Mutating an antibody against a DUF4224 protein

The target is a DUF4224 domain-containing protein from Alcaligenaceae, and the sequence used may be just one domain of it.

Target: MPETSILLKRPELEELTGTKQPLRMAAWLERRHWVYEPPERRGEIPKVSRQHFEDRMSGKSTTPRRSGPRVDFFLTS

Starting antibody Fv: VH: EVKLQESGGGLVQPGGSMKLSCVASGFTFSEQEMSWVRQSPEKGLEWVAEIDNKAQDYATHYAESVKGKFIISRDDSKSRLYLQMNSLRAEDTGIYYCVLHDDDGGGIEYWGQGTSVTVSS VL: DIQLTQSPAFMAASPGEKVTITCSVSSSVKYSFFHWYQQKSETSPKPWIYGTSNLASGVPVRFSGSGSGTSYSLTISSMEAEDAATYYCQQNIDYPYTFGGGTKLEIK

Predicted starting complex, target first:
């Protein structure tokens, strides 16, 4: 397996969110209640930890302080 | 230099139809999502619809007030954005702008000059 | 739908006066998805402040933006005649994207 980083890489975010635009990636994450840090500069991708991504894929509850729609669709597909 | 030029507005009776067009230049049109925003004295600025690029399967989104009445579309070979407006009512009166968001997908960076639509009997 | 409420709807200010325009948002938004536009008579809106606090190209430094969550503001540190315009706030975090009702700012 390739070495994994602490944060999701651009291709992984593109695949997850279905967009190449950083602020549209961030909007996708926000609407689905992911934990992320927004981009700070033009062209910068949102920061999503790999652990958080893996927890969402396993079906663990990772929504920090909000109730809302389930966002674990990768586990159901 | 980005340019957006709307056309196709005018006077139309309630229940009528009209198709707006926007000619775009100065950027790679086929790679960008495109949107329509309208403005009226009563409601101010109102986002109307958005169509994504081919890589996003031309996904569309509509304001609830126009869903089922308006159809956004695009022709990438001609760098044109369209808005088919059906079942028009007085509240659809306004200036319709073709807009382009910034490269990151954030705020609107460019606005066309607008085309005026008046729905009146 | 996320509603944006601007206050005041109308305001007049003398040259040199500090101006603050506010926008309340019905649900919390992140700062990257909140924007301001300026519109003068007979023209299209222009990008003015994007991502809450970043000035668009050509915007004078006397303008600033701030806010978080549900409360945002646009401030002019010292009013000038050319600042008379209508200002609109906008969010684009979730569909439908929505605008505030506008604030018409006039010079006294």
């Amino acid at each position: 397996m390739p070495e994994t980083s602490i944060l999701l890489k651009r291709p992984e975010l593109e695949e997850l969110t279905g967009t190449k635009q950083p602020l549209r990636m961030a909007a996708w994450l926000e609407r689905r209640h992911w934990v992320y840090e927004p981009p700070e500069r033009r062209g910068e991708i949102p920061k999503v930890s790999r652990q958080h991504f893996e927890d969402r894929m396993s079906g663990k509850s990772t929504t920090p302080r909000r109730s809302g729609p389930r966002v674990d669709f990768f586990l159901t597909s | 230099e980005v340019k957006l030029q709307e056309s196709g507005g005018g006077l139309v009776q309630p229940g009528g139809s009209m198709k707006l067009s926007c000619v775009a230049s100065g950027f790679t049109f086929s790679e960008q999502e495109m949107s329509w925003v309208r403005q009226s004295p009563e409601k101010g600025l109102e986002w109307v619809a958005e169509i994504d690029n081919k890589a996003q399967d031309y996904a569309t989104h509509y304001a609830e007030s126009v869903k089922g009445k308006f159809i956004i579309s695009r022709d990438d070979s001609k760098s044109r954005l369209y808005l088919q407006m059906n079942s028009l009512r007085a509240e659809d009166t306004g200036i319709y702008y073709c807009v382009l968001h910034d490269d990151d997908g954030g705020g609107i960076e460019y606005w066309g000059q607008g085309t005026s639509v008046t729905v009146s009997s | 739908d996320i509603q944006l409420t601007q206050s005041p709807a109308f305001m007049a200010a003398s040259p040199g006066e500090k101006v603050t325009i506010t926008c309340s948002v019905s649900s919390s938004v992140k700062y990257s998805f909140f924007h301001w536009y300026q519109q003068k008579s007979e023209t299209s809106p222009k990008p003015w402040i994007y991502g809450t606090s970043n000035l668009a190209s050509g915007v004078p430094v006397r303008f600033s933006g701030s806010g978080s969550g549900t409360s945002y503001s646009l401030t002019i540190s010292s009013m000038e005649a050319e600042d008379a315009a209508t200002y609109y706030c906008q969010q684009n975090i979730d569909y439908p994207y929505t605008f505030g009702g506008g604030t018409k700012l006039e010079i006294k």

The site combines helical residues P22, L23, R24, A26, A27, E30 and R31 with loop residues G18, T19, Q21, Y36, P38, P39, R41, R42 and G43. Antibody residues are marked VH or VL and numbered sequentially along each chain; unmarked residues are the target's. All structures and outcomes here are computed, and none has been checked by experiment. Each mutant is made from, and compared with, the best design so far, called the working design.

1. What does VH D104E do? This CDR-H3 aspartate packs against P22, L23 and R42 and hydrogen-bonds to the backbones of L23 and G43. Prediction: Computed affinity holds steady, and the working design stays. Glutamate makes the same contacts, so there appears to be room for a slightly longer acid.

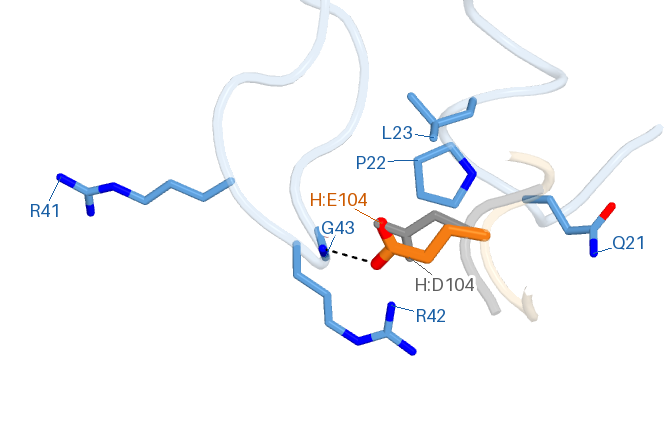
VH D104E beside P22, L23, R42 and G43, with the old side chain gray, the new one orange and target residues blue. These views use one predicted model apiece and draw its polar contacts as dashes; the description keeps to bonds found in a majority of the models.

2. How does VH E33D fare? The CDR-H1 glutamate hydrogen-bonds to Q21 and lies against R24. Prediction: With predicted affinity about level, the mutation is not kept. The shorter aspartate only grazes Q21. R24 loses its salt bridges to VH E50 and VH D52 but gains hydrogen bonds to the backbones of VH G105 and VL N92, a trade that may cancel out.

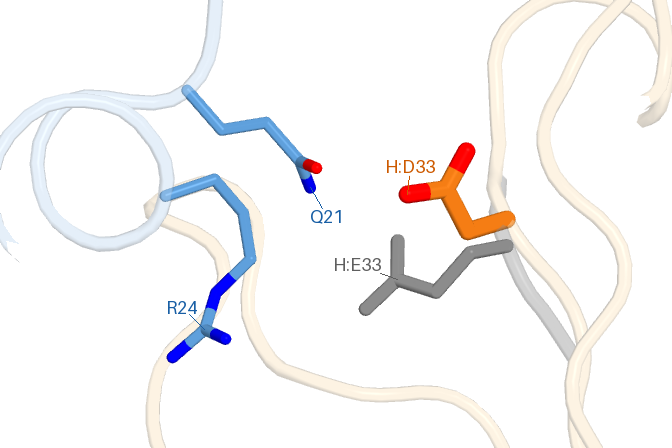
VH E33D with Q21 and R24.

3. What comes of VH G105L + VL I93F? The CDR-H3 glycine brushes Q21, L23 and R24, while the CDR-L3 isoleucine rests on A27 and E30. Prediction: Predicted affinity falls sharply, and the pair is dropped. No reliable binding pose emerges. Both mutations add bulk next to the helix, so crowding is plausible, but their effects cannot be separated.

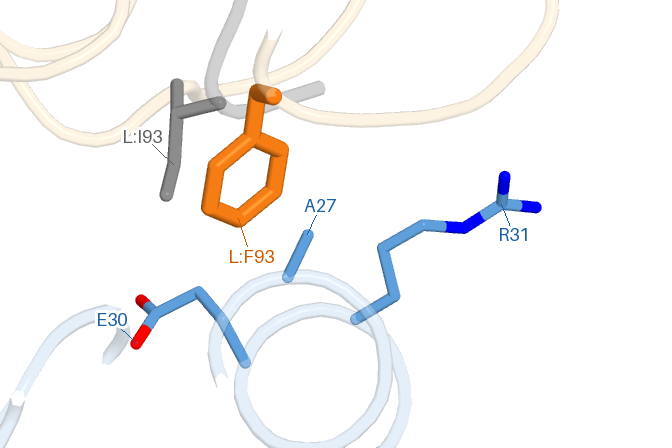
VL I93F with A27, E30 and R31.

4. What about VH E33D + VL N92L + VL I93L? VH E33 contacts Q21 and R24, VL N92 has no steady partner, and VL I93 rests on A27 and E30. Prediction: Predicted affinity rises, making this the working design. VL L93 adds packing and a backbone hydrogen bond to R31, while VL L92 grazes A27 and VH D33 grazes Q21 and R24. The VH G105 backbone and VL Y97 engage R24, though VH D52 loses its salt bridge. Since VH E33D alone was neutral, a better fit of the leucines along the helix is a likely contributor, but neither is tested alone.

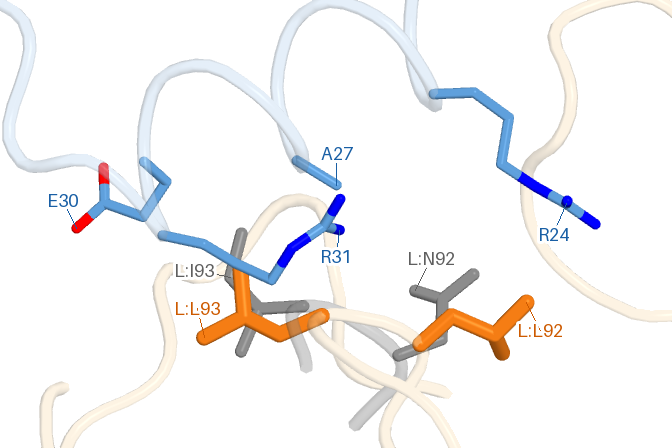
VL N92L + VL I93L with R24, A27, E30 and R31.

5. How does the design take VH E109G? This CDR-H3 glutamate makes no lasting contact with the target. Prediction: There is a steep fall in predicted affinity, so the glutamate stays. The mutant cannot be placed with confidence, and direct contacts do not explain why. Glycine may loosen the base of a loop already rich in glycine.

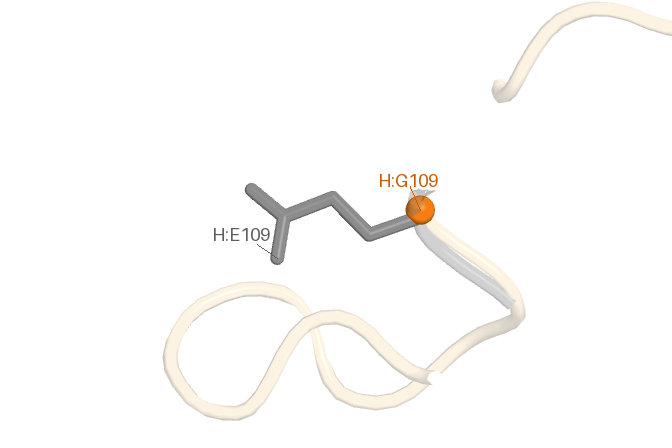
VH E109G, laid onto the earlier design's pose, with no target residue near enough to draw.

6. What follows from VH D104L + VH G105D? The aspartate packs on P22 and L23 and bonds to the L23 and G43 backbones; the glycine's backbone bonds to R24. Prediction: Expected affinity falls a long way, and both mutations are discarded. The binding pose becomes uncertain. Moving the acid along by one position removes both a polar anchor and a flexible glycine, and either loss could be responsible.

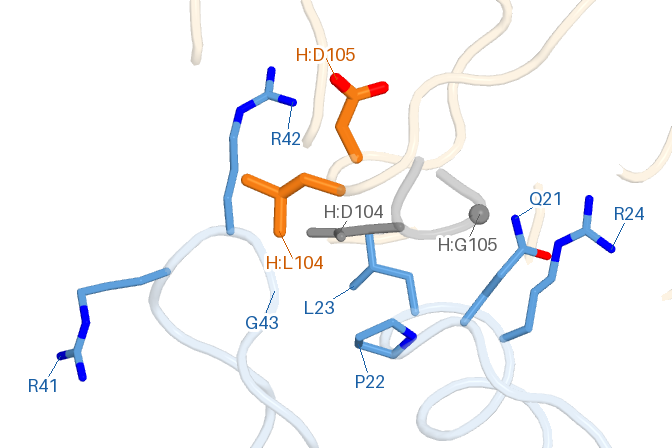
VH D104L + VH G105D, laid onto the earlier design's pose, near P22, L23, R24 and G43.

7. What is the effect of VL V29I? This CDR-L1 valine has no steady target contact. Prediction: Predicted affinity rises, and the isoleucine joins the working design. It makes no steady contact either, but VL K30 and VL Y31 now pack on P38, and VL Y50 on R42. The extra carbon may settle CDR-L1 so that nearby side chains meet the target loop better.

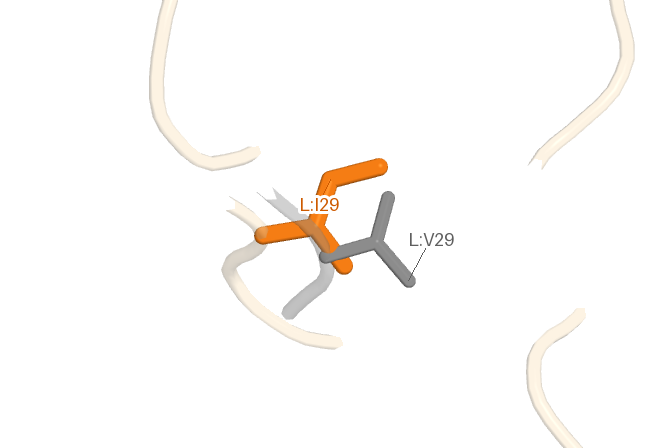
VL V29I, with no target residue near enough to draw.

8. Where does VH E50D + VH D104K + VL Y50T lead? VH E50 forms a salt bridge with R24, VH D104 sits against P22, L23, R42 and G43, and the framework residue VL Y50 packs on and hydrogen-bonds to R42. Prediction: The trio is set aside, as modelled affinity falls heavily. No trustworthy pose is found. A shorter acid might miss R24, lysine might repel R42, and threonine offers R42 no ring, but the blame cannot be assigned.

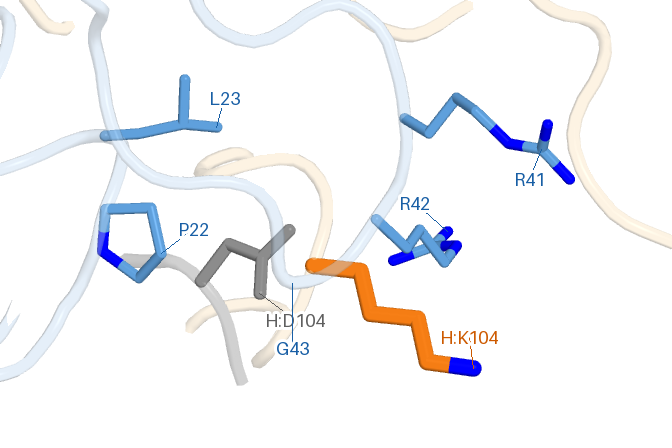
VH D104K, laid onto the earlier design's pose, near P22, L23, R41, R42 and G43.

9. What happens with VH D104Y? The aspartate lies against P22, L23 and R42, with hydrogen bonds to the L23 and G43 backbones. Prediction: Predicted affinity falls sharply, so aspartate remains. Tyrosine packs on R41 and R42 but gives up P22, L23 and both hydrogen bonds. The neighbouring backbone bonds, VH D103 to Q21 and VH G105 to R24, also vanish, suggesting that the ring pushes the loop out of place.

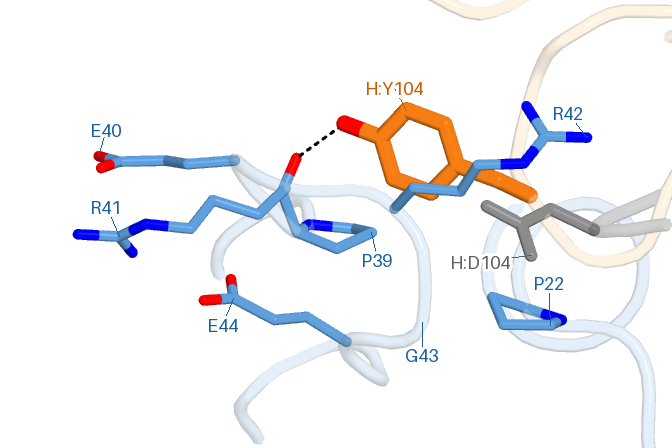
VH D104Y with P22, P39, R41, R42 and G43.

10. How does VL Y97T compare? This CDR-L3 tyrosine has only light contact with R24 in the working design. Prediction: Computed affinity falls, and the tyrosine is retained. Threonine makes no steady contact. VL Y95 gains a hydrogen bond to R24, but VL Y31 leaves P38 and VL Y50 stops packing on R42. The large ring may help support the surrounding interface.

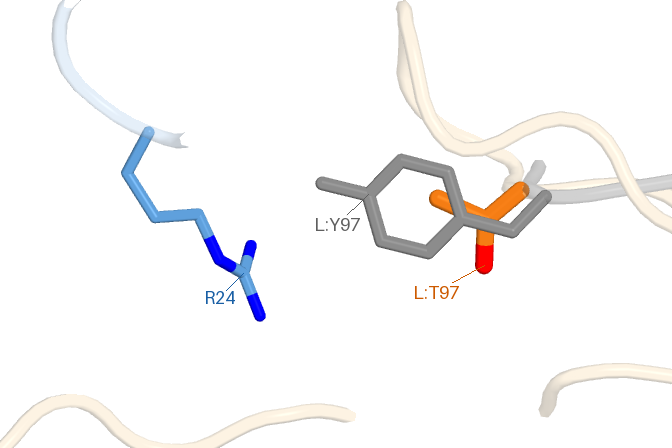
VL Y97T with R24.

11. And VH D104F? Again, the aspartate contacts P22, L23, R42 and G43. Prediction: A large fall in predicted affinity rules it out. Phenylalanine keeps the packing and the L23 backbone bond and also reaches P39 and R41. Yet the G43 bond goes, as do the backbone bonds of VH D103 and VH G105; new bonds from VH H101 and VL Y97 to R24 do not compensate. Given the results with glutamate and tyrosine, an acid that holds G43 seems worth more than broader packing.

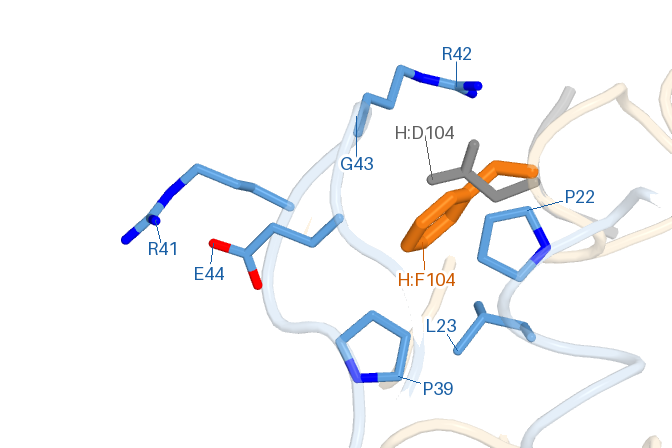
VH D104F with P22, L23, P39, R41, R42 and G43.

12. What does VL K30R bring? The CDR-L1 lysine forms a salt bridge with E30 and packs on E30, Y36 and P38. Prediction: Expected affinity falls, leaving lysine in place. Arginine keeps the salt bridge and Y36 but loses P38, and the packing of VL Y31 on P38 and VL Y50 on R42 goes too. The charge is unchanged, so the bulkier tip probably fits less well.

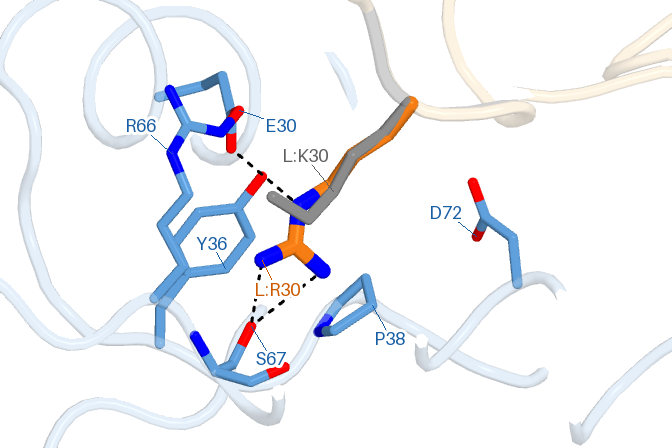
VL K30R, with the old binder laid onto the new pose, near E30, Y36 and P38.

13. What results from VH G106R? This CDR-H3 glycine just brushes L23. Prediction: Predicted affinity falls steeply, and the glycine stays. The model finds no dependable pose. Arginine could crowd L23, restrict the loop or be repelled by the nearby R42.

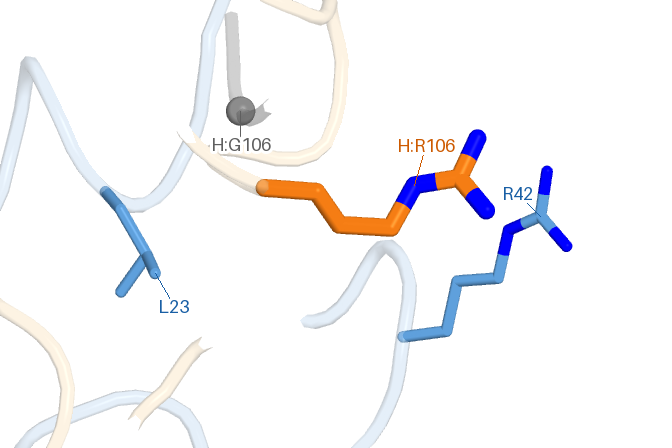
VH G106R with L23 and R42.

14. How does VH G105P turn out? The glycine hydrogen-bonds to R24 through its backbone. Prediction: The mutant is dropped after a large fall in computed affinity. Its placement on the target is unresolved. Proline restricts the backbone and lacks an amide hydrogen, so it probably cannot reproduce glycine's geometry here.

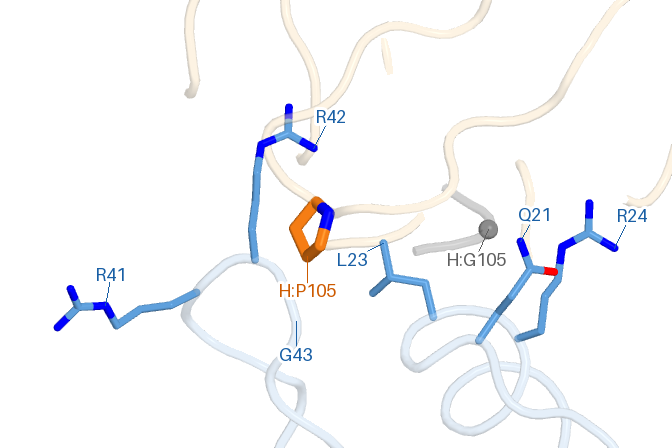
VH G105P, laid onto the earlier design's pose, near Q21, L23 and R24.

15. What about VH D33E + VL I29V + VL L93F? VH D33 now forms a salt bridge with R24, VL I29 has no steady contact, and VL L93 packs on A27, E30 and R31, bonding to R31 through its backbone. Prediction: Modelled affinity falls far below that of the working design, which stands. No convincing pose appears. Two mutations restore starting residues, and undoing VL V29I presumably costs something. Phenylalanine may also be too bulky for the helix, though here, as in mutant 3, it is not tested alone.

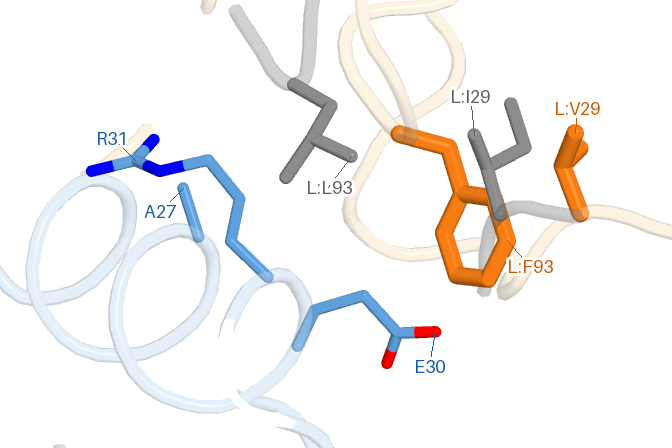
VL L93F + VL I29V with A27, E30 and R31.

16. What does VH G105S change? The glycine's contact is again its backbone bond to R24. Prediction: Predicted affinity falls sharply, so glycine is kept. Even this small side chain leaves the pose in doubt. Together with the leucine, aspartate and proline mutants, this suggests a spot too tight for a side chain, or a turn that needs glycine's backbone freedom.

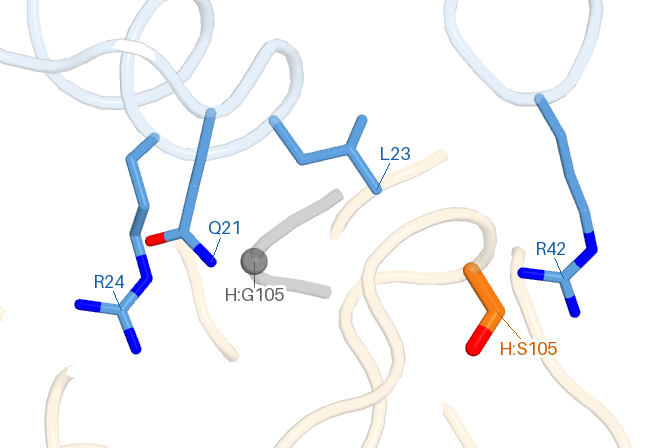
VH G105S, laid onto the earlier design's pose, near Q21, L23, R24 and R42.

17. What comes of VH D52Q + VL S32L? The CDR-H2 aspartate no longer has a steady contact, and the CDR-L1 serine only skims L23 and P38. Prediction: Computed affinity rises, and the pair enters the working design. Leucine packs on L23 and P38, while glutamine grazes R24. VL Y95 gains a hydrogen bond to R24, and VL K30 leaves P38. Covering two nonpolar residues with leucine is an appealing explanation, although the mutations are not tested separately.

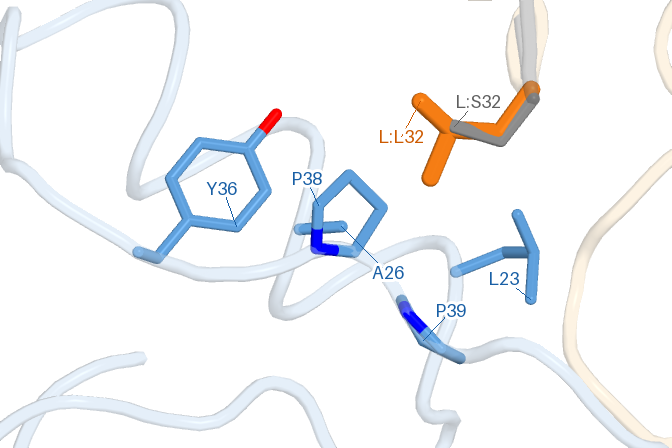
VL S32L with L23, A26, Y36, P38 and P39.

18. How does VL Y31W fare? This CDR-L1 tyrosine packs on P38. Prediction: Predicted affinity is essentially unchanged, and the working design stays. Tryptophan makes only glancing contact with P38 and P39, so its larger ring seems to add no useful packing.

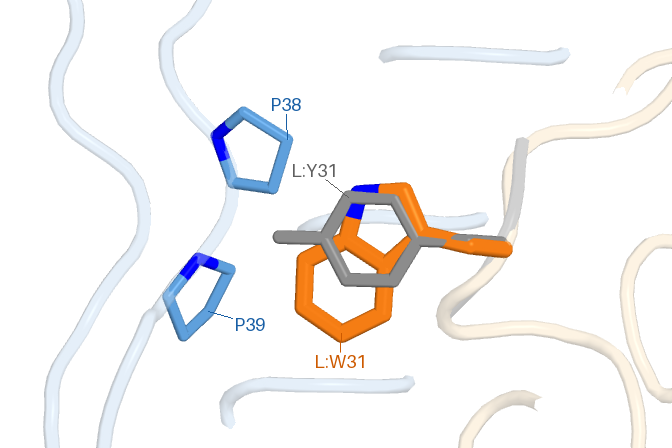
VL Y31W with P38 and P39.

The best design overall is mutant 17, which carries VH E33D + VH D52Q + VL V29I + VL S32L + VL N92L + VL I93L. Its interface is modelled with confidence, and its predicted affinity is far above that of the starting antibody.

Final design: VH: EVKLQESGGGLVQPGGSMKLSCVASGFTFSEQDMSWVRQSPEKGLEWVAEIQNKAQDYATHYAESVKGKFIISRDDSKSRLYLQMNSLRAEDTGIYYCVLHDDDGGGIEYWGQGTSVTVSS VL: DIQLTQSPAFMAASPGEKVTITCSVSSSIKYLFFHWYQQKSETSPKPWIYGTSNLASGVPVRFSGSGSGTSYSLTISSMEAEDAATYYCQQLLDYPYTFGGGTKLEIK

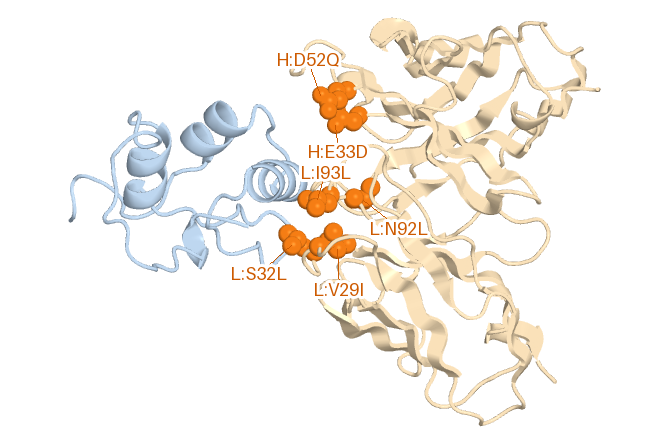
The whole final complex, with the target pale blue, the binder pale orange and side chains that differ from the start as orange spheres.

What does this target want from a binder? The predictions favor charge pairing around its arginines: VH D33 and VH E50 with R24, VH D102 with R42, and VL D94 with R31. Tyrosines at VL 95 and VL 97 also attend R24, while lysine suits E30 better than arginine does at VL 30.

They also favor a CDR-H3 that lies close enough for backbone hydrogen bonds to Q21, L23 and R24, with an acid at VH 104 holding G43, glycines at VH 105 and VH 106, and VH E109 retained. Nonpolar packing comes largely from the light chain: VL L32 on L23 and P38, an aromatic at VL 31 on P38, and VL F33 and VL L93 along the helix, with VL I29 apparently supporting from behind.

The changes to avoid, by these predictions, are aromatic rings at VH 104, side chains at VH 105, arginine at VH 106, glycine at VH 109 and threonine at VL 97. Phenylalanine at VL 93 is suspect, though it appears only alongside other mutations.